Shaping a minibinder against a DUF4932 protein

The target was a DUF4932 domain-containing protein from Marinifilum fragile, possibly just one domain of it.

Target sequence: MPGNLWIDELYKALERYSSNRSKYPTLNDFMPEIIRIQNKLSADELLSEFKSNCPKIIRTSLKQGTNNVSTSLKEIIVEYDKPMASYGISDKGKQPKMDLEWQNKERTILCIRVELEPNTKYLLDFRSVFNEDKEGFPLLESFELDFTTGE

Starting design: MNYRRIIRQAKKIVIQVLGGEPVDLDEDEEDDEEIKEKLFELEDELGEERVMESIIIAVILLLLL

Co-folded model of the target and the binder:
């Protein structure tokens, strides 16, 4: 017998979550259903373990929300807390002309070379699903690096 | 524990359930960039939180079932 019966339970649970958004506005609201279905203690531990494995951006050379950034700034440094397999910035906001490169072999320090226009608001949206470690754990939330240049 | 395969399967399940596109759960050679593009499209339709929470739910259920 194929092992697809447990996949059917996965599909049913996920569909129930996705089709009942008003009842389950967040994952935490749905966790009791997961716990009820399977092993209550294991589900809570797995959620905590997943979140703890997600990479994080722990430092940037330019702080979120900075105003009057000099147009002579040529690079922005972004540091992840663990080795990454991929990086990516979505097209959600205005991006400067930029070129991205890992600065170290471990792939924890990303260098973004930029050409900034004056009096311009930029958004570098490090989209969660574009930024994954070597096992595929994404950023838990997108990291939005917004800033505005001066004259 | 082989999170790489589990997370990949979870993403495929989310794409199929939320996007309605069939995905081969047993195919190991599928292009990771295609998966990311499909997830990004779903995020634009449904919101980033909805897609990420669905991925987490799928991972948890795969580990429990």
């Amino acid at each position: 017998m194929p092992g697809n019966l447990w996949i059917d339970e996965l599909y049913k649970a996920l569909e129930r979550y996705s089709s009942n958004r008003s009842k389950y506005p967040t994952l935490n609201d749905f966790m009791p259903e997961i716990i009820r279905i399977q092993n209550k203690l294991s589900a809570d531990e797995l959620l905590s373990e997943f979140k703890s494995n997600c990479p994080k951006i722990i430092r940037t050379s330019l702080k979120q929300g900075t105003n009057n950034v000099s147009t002579s700034l040529k690079e922005i440094i972004v540091e992840y807390d663990k080795p990454m397999a991929s990086y990516g910035i979505s097209d959600k906001g205005k991006q400067p002309k930029m070129d991205l490169e890992w600065q170290n072999k471990e792939r924890t320090i990303l260098c973004i070379r930029v050409e900034l226009e004056p009096n311009t608001k930029y958004l570098l949206d490090f989209r969660s699903v574009f930024n994954e470690d070597k096992e595929g754990f994404p950023l838990l939330e997108s990291f939005e690096l917004d800033f505005t240049t001066g004259e | 524990m082989n999170y790489r395969r589990i997370i990949r399967q979870a993403k495929k399940i989310v794409i199929q359930v939320l996007g309605g596109e069939p995905v081969d759960l047993d195919e190991d050679e599928e292009d990771d960039e295609e998966i990311k593009e499909k997830l990004f499209e779903l995020e634009d339709e449904l919101g980033e939180e909805r897609v990420m929470e669905s991925i987490i739910i799928a991972v948890i259920l795969l580990l429990l079932l």

The starting design was a 65-residue minibinder with three helices. Its third helix laid I56, I57, I60 and L61 along a hydrophobic surface that included the target's L10, L14, L27, L46 and F50. Its second helix faced the target's stretch from R127 to E132, while its first reached the target's Y11 and F137. All the structures and effects described here came from computation, and none from experiment. Each variant was built on the best design so far, called the parent sequence, and compared with it.

Variant 1 combined V17A, E48D, I60M and L61Y. The binder's V17 had touched the target's Y11, L14 and E15, its E48 had paired with target R127, and its I60 and L61 had rested against target A43, L46, L47 and L10. This was a poorer predicted binder. It could not be placed reliably on the target, so the responsible swap remained unknown.

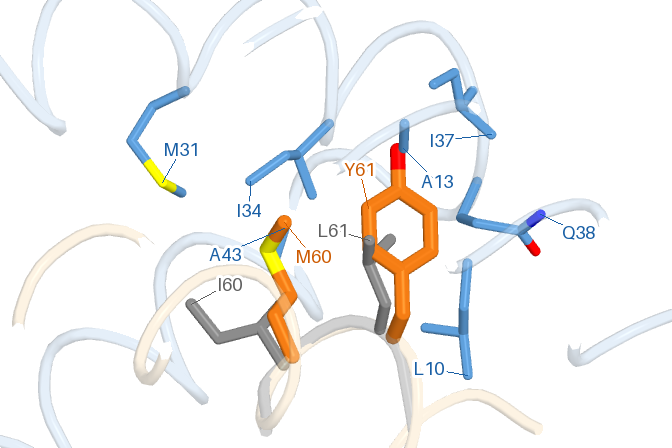
I60M and L61Y are laid onto the parent's pose near target L10, I34 and A43, with old side chains gray, new ones orange and target residues blue. These views use one predicted model apiece and draw its polar contacts as dashes; the text follows the consensus of the predictions, so the two can differ.

Variant 2 made one swap, L64T, near the end of the third helix, where leucine had touched the target's Q38, A43 and L46. Predicted affinity increased, and this became the parent sequence. Threonine kept only Q38, while the binder's L61 gained target I37. A smaller, more polar residue may have suited this edge and let the helix settle.

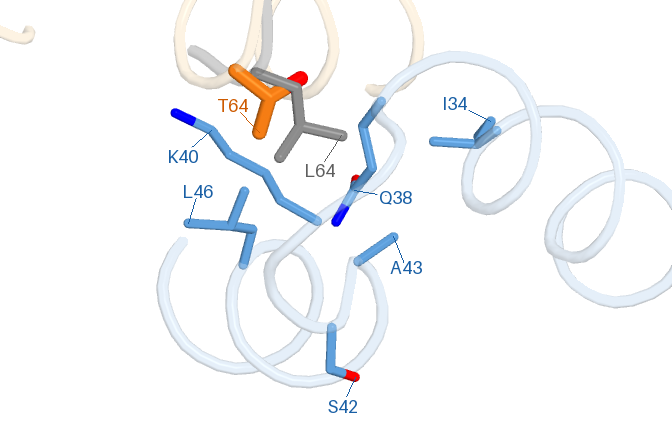
L64T is shown with target Q38, A43 and L46.

Variant 3 paired K36R with E48Q. The binder's K36 had hydrogen-bonded to target S86 and formed a salt bridge with E132, and its E48 had formed one with target R127. Predicted affinity decreased. Arginine kept the E132 bridge but lost S86, and neutral glutamine gave up the R127 bridge. Either loss could have mattered.

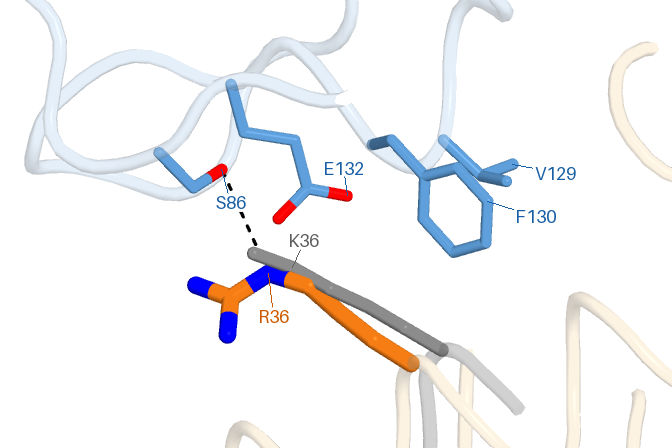
K36R is shown with target S86, F130 and E132.

Variant 4 tried L65Q at the binder's last residue, which had leaned on the target's W6 and I37. The result was a better predicted binder and the new parent sequence. Glutamine only grazed W6, so the contacts did not explain the gain, though a polar residue may suit an exposed chain end.

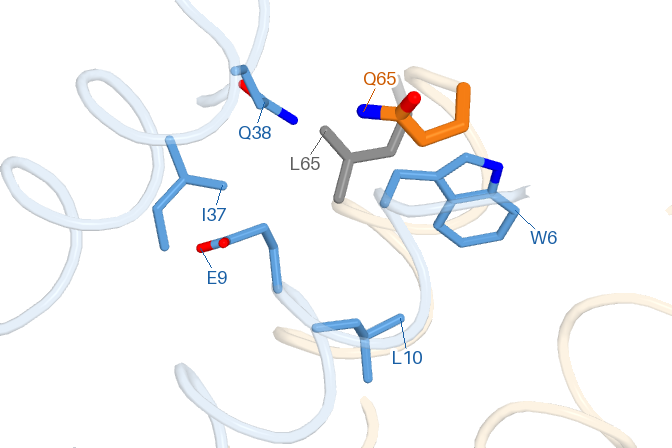
L65Q is shown with target W6 and I37.

Variant 5 brought L18A, E48Y, I56P and A58F. The binder's L18 had touched target S18, and its E48 had paired with target R127. Its I56 had sat against target L27 and F50, and its A58 had brushed target L10 and L14. Predicted affinity decreased sharply, and no dependable pose emerged. Proline in the middle of the third helix was a plausible cause, since it breaks backbone hydrogen bonding, but it was not tested alone.

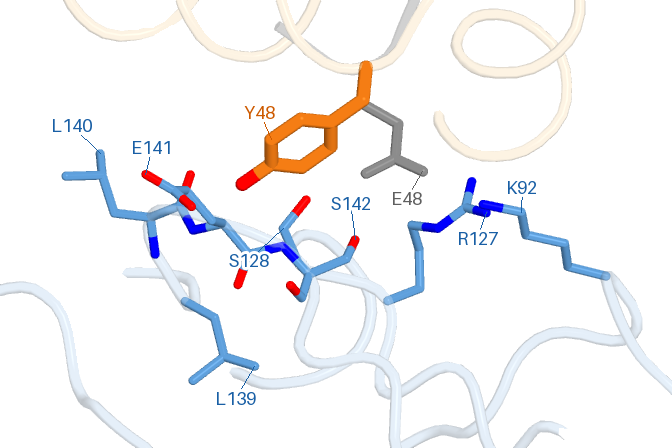
E48Y is laid onto the parent's pose near target R127, S128 and S142.

Variant 6 joined F40K and L61I. In the second helix, F40 had lain against the target's S90, R127 and F130, and in the third, L61 had touched target L10. The pair made a poorer predicted binder. Isoleucine kept L10, while lysine found a salt bridge to target D91 but lost S90 and R127. The new charge pair may not have replaced the ring's broad contact.

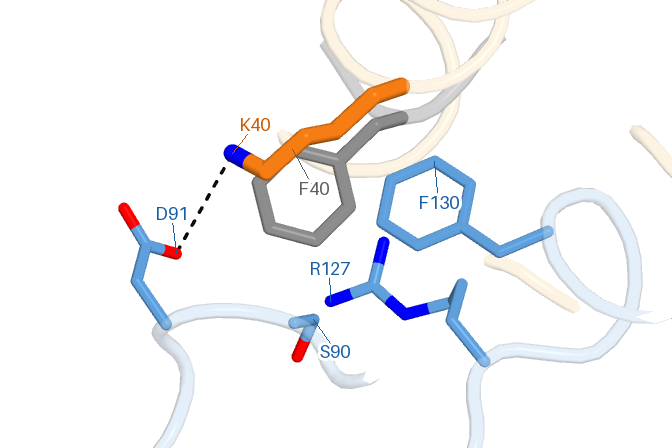
F40K is shown with target S90, D91, R127 and F130.

Variant 7 carried E41K, D44E, R50L and L63R. The binder's E41 and D44 had made no lasting target contact. Its R50 had hydrogen-bonded to target Y17 and Y24 but sat near the like-charged R21, and its L63 had touched target L46. Predicted affinity increased, and all four swaps entered the parent sequence. The longer E44 reached target R127, and R63 added a salt bridge to target E49 while keeping L46. L50 nestled against target Y17, S18 and R21, and K41 stayed out of contact. Better charge matching probably helped, though no single swap could be credited.

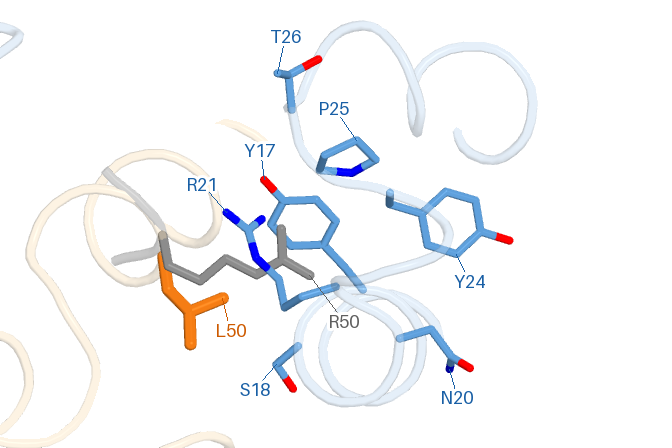
R50L is shown with target Y17, S18, R21 and Y24.

Variant 8 tested Y3F in the first helix, where tyrosine had touched the target's E49 and F137 and hydrogen-bonded to E49. Predicted affinity decreased. Phenylalanine kept both neighbours but could not make the hydrogen bond, which suggested that the hydroxyl itself was useful.

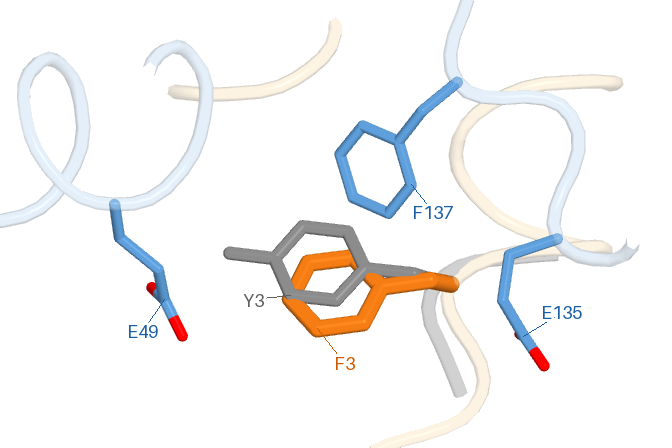
Y3F is shown with target E49, E135 and F137.

Variant 9 combined Q16W, K36L, M52L and T64Y. The binder's Q16 had hydrogen-bonded to target Y11, and its K36 had engaged target S86 and E132. Its M52 and T64 had touched target P138 and Q38, respectively. This was a much poorer predicted binder. L52 and Y64 touched more of the target, but W16 and L36 made only glancing contacts. The lost polar bonds likely outweighed the added packing.

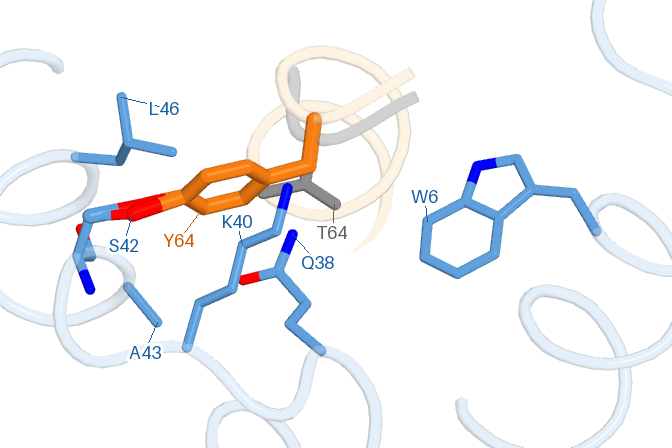
T64Y is shown with target Q38, K40 and L46.

Variant 10 placed S54W and L61F in the third helix. Serine had skimmed the target's L14 and Y17, and leucine had fitted among its W6, L10, I34 and I37. Predicted affinity decreased steeply. W54 pressed against target L14, Y17 and S18, while F61 traded I34 and I37 for E9 and Q38. The binder's Q16 also lost target Y11, so the rings may have wedged the partners out of position.

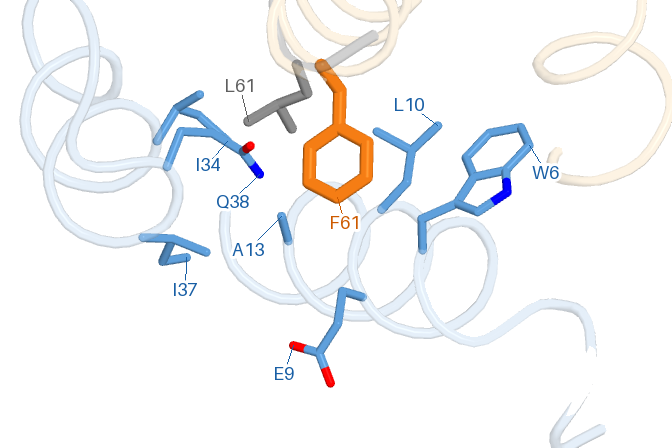
L61F is shown with target W6, L10, I34, I37 and Q38.

Variant 11 made I7V, L18Y, L25I and L61V. The binder's I7 had rested against target G136 and F137, its L18 and L25 had made only faint contacts, and its L61 had occupied the hollow around target L10. A much poorer predicted binder resulted. V7 and I25 kept their neighbours, and Y18 gained a hydrogen bond to the backbone of target L14. V61, however, retained only L10, and was perhaps too short for the hollow.

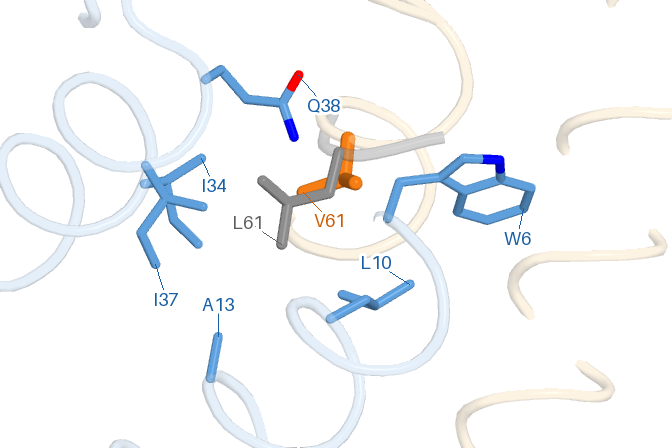
L61V is shown with target W6, L10, I34 and I37.

Variant 12 introduced L50V, L61Q, R63L and T64L. The binder's L50 had lain against target Y17, S18 and R21, and its L61 in that same hollow. Its R63 had paired with target E49, and its T64 had touched target Q38. Predicted affinity decreased greatly. V50 nearly lost contact, Q61 hydrogen-bonded to Q38 but left W6, I34 and I37, and L63 forfeited the salt bridge. L64 regained target L46, apparently too little to offset these losses.

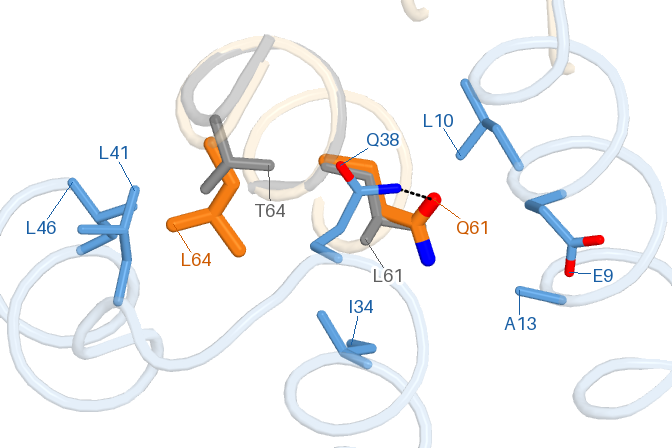
L61Q and T64L are shown with target L10, I34, Q38 and L46.

Variant 13 changed only I56F, midway along the third helix, where isoleucine had met the target's L27 and F50. It was a far poorer predicted binder. The ring kept both and added target L47 and K51, while the binder's E43 lost its hydrogen bond to target S128. Touching more residues did not mean fitting better, and the extra bulk probably shifted the binder.

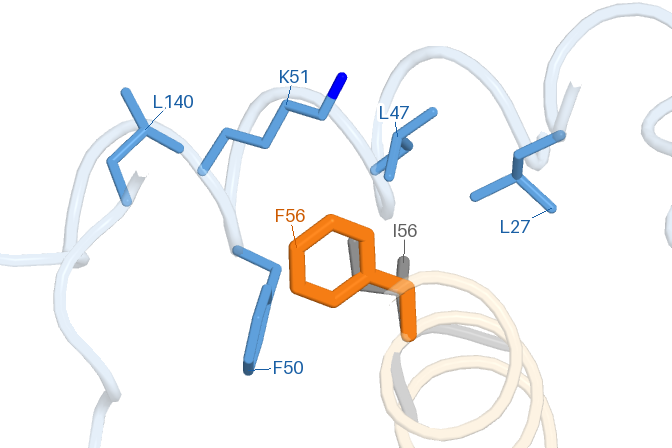
I56F is shown with target L27, L47, F50 and K51.

Variant 14 paired K11R with E27D. In the first helix, K11 had formed a salt bridge with the target's E132, while the binder's loop residue E27 had no regular partner. Predicted affinity increased, and both swaps joined the parent sequence. Arginine kept the bridge, lay against E132 and hydrogen-bonded to the backbone of target V129. D27 stayed out of contact, making arginine's reach the likelier, though unproven, explanation.

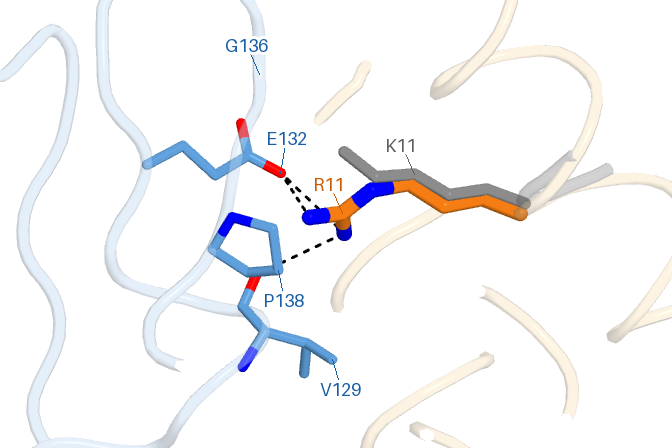
K11R is shown with target V129 and E132.

Variant 15 combined L25M, E44A, L46F and M52V. The binder's L25 had brushed target Y11, and its L46 had made no stable contact. Its E44 had paired with target R127, and its M52 had touched target P138. Predicted affinity decreased markedly. M25, A44 and F46 had no steady partners, and V52 merely grazed target S128. Losing the salt bridge and the P138 contact may both have contributed.

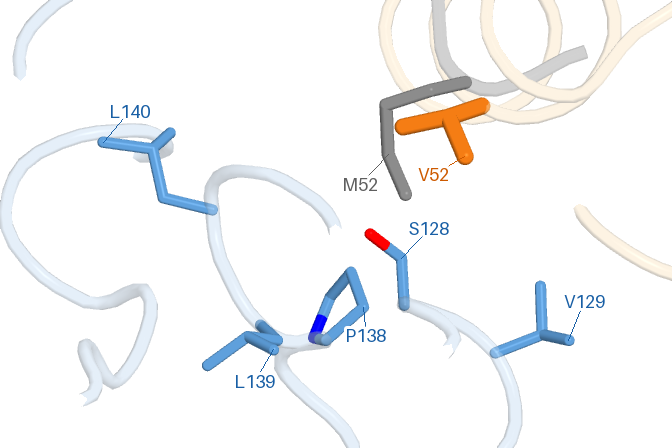
M52V is shown with target S128, V129 and P138.

Variant 16 reversed a charge with K36E. The lysine had hydrogen-bonded to the target's S86, touched F130 and paired with E132. This made a much poorer predicted binder. Glutamate kept F130 but lost S86 and put a negative charge beside E132, and the binder's R11 lost its bond to target V129. Repulsion in place of attraction was the likely reason.

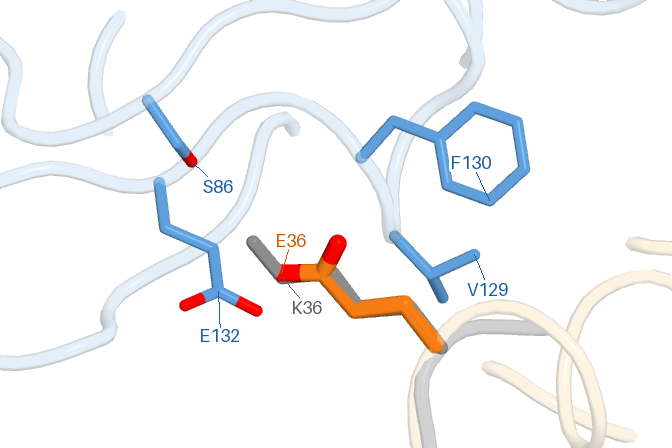
K36E is shown with target S86, F130 and E132.

Variant 17 brought R11I, E43Q, I56V and L62A. The binder's R11 had engaged target V129 and E132, and its E43 had paired with target R127. Its I56 had met target L27 and F50, and its L62 had touched target L10. Predicted affinity decreased by a wide margin. V56 kept its neighbours, but I11 hardly reached E132 and A62 left L10. Q43 still hydrogen-bonded to R127, yet neither it nor the binder's E48 now formed a salt bridge there. The weakened charge pairing probably contributed.

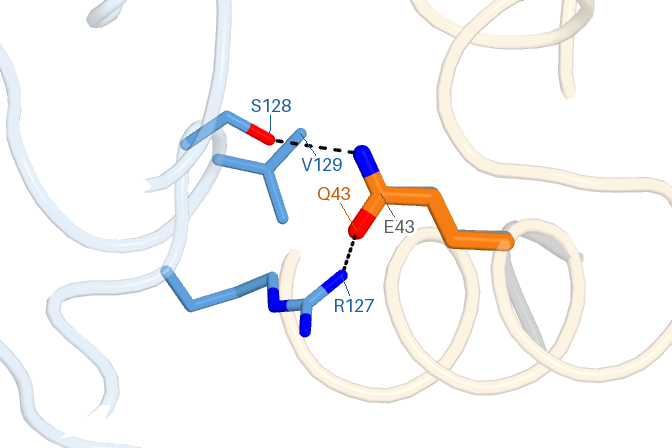
E43Q is shown with target R127, S128 and V129.

Variant 18 joined F40E and E48Q. The binder's F40 had covered target S90, R127 and F130, and its E48 had paired with R127, though close to the like-charged target E144. The outcome was a far poorer predicted binder. E40 kept only F130, and Q48 shed both the repulsion and the salt bridge. The binder's R11 and K36 also lost hydrogen bonds, suggesting that the whole patch had loosened.

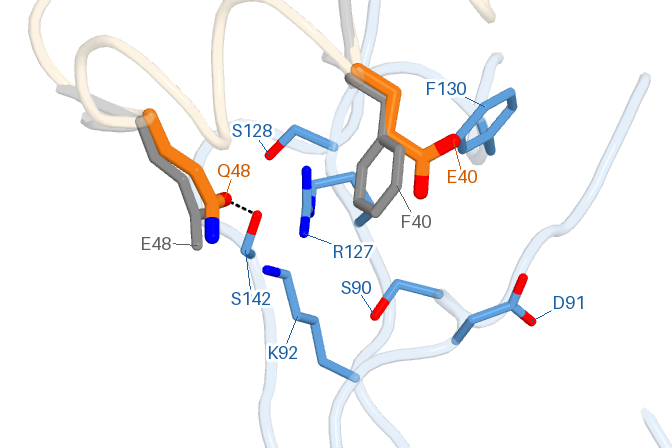
F40E and E48Q are shown with target S90, R127, F130 and S142.

Variant 19 made F40V and E44Q, at second-helix positions that had both contacted the target's R127, one through its ring and one through its charge. Predicted affinity decreased strongly. V40 kept only target F130, Q44 had no lasting partner, and the binder's R11 and K36 again lost hydrogen bonds. That shared pattern hinted that the ring supported the surrounding polar contacts, although it was never swapped alone.

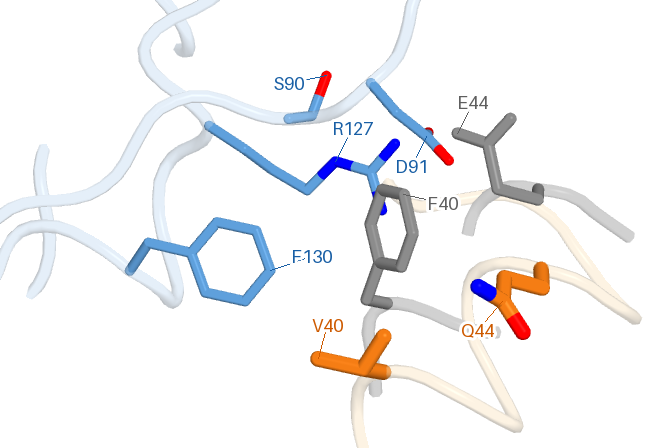
F40V and E44Q are shown with target S90, R127 and F130.

The best design overall was variant 14, which carried K11R, E27D, E41K, D44E, R50L, L63R, L64T and L65Q. It was a far better predicted binder than the starting design, and its interface was modelled with confidence.

Final design: MNYRRIIRQARKIVIQVLGGEPVDLDDDEEDDEEIKEKLFKLEEELGEELVMESIIIAVILLRTQ

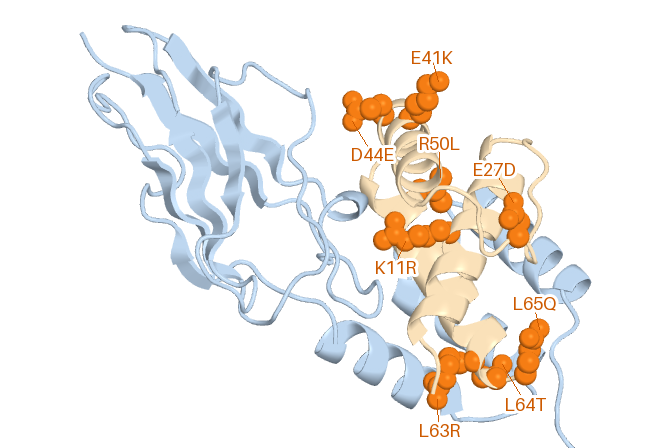
The whole final complex is shown with the target pale blue, the binder pale orange and the side chains that differ from the start as orange spheres.

Taken together, the predictions favored a third helix with medium-sized aliphatic side chains on the target's hydrophobic surface: I56, I57, I60 and L61, although I57 was never varied. Around that core, they favored matched charges, with the binder's R11 and K36 at target E132, its E43, E44 and E48 around target R127, and its R63 at target E49. They also favored the binder's Y3 for its hydroxyl, F40 for its broad ring, L50 beside target R21, and polar T64 and Q65 at the chain's end.

The clearest things to avoid, each predicted from a single swap, were an acid at binder position 36, a bulky ring at 56 and loss of the hydroxyl at 3. Combined swaps also argued against replacing the binder's F40 or L61, neutralizing the acids around target R127, or putting proline in the third helix.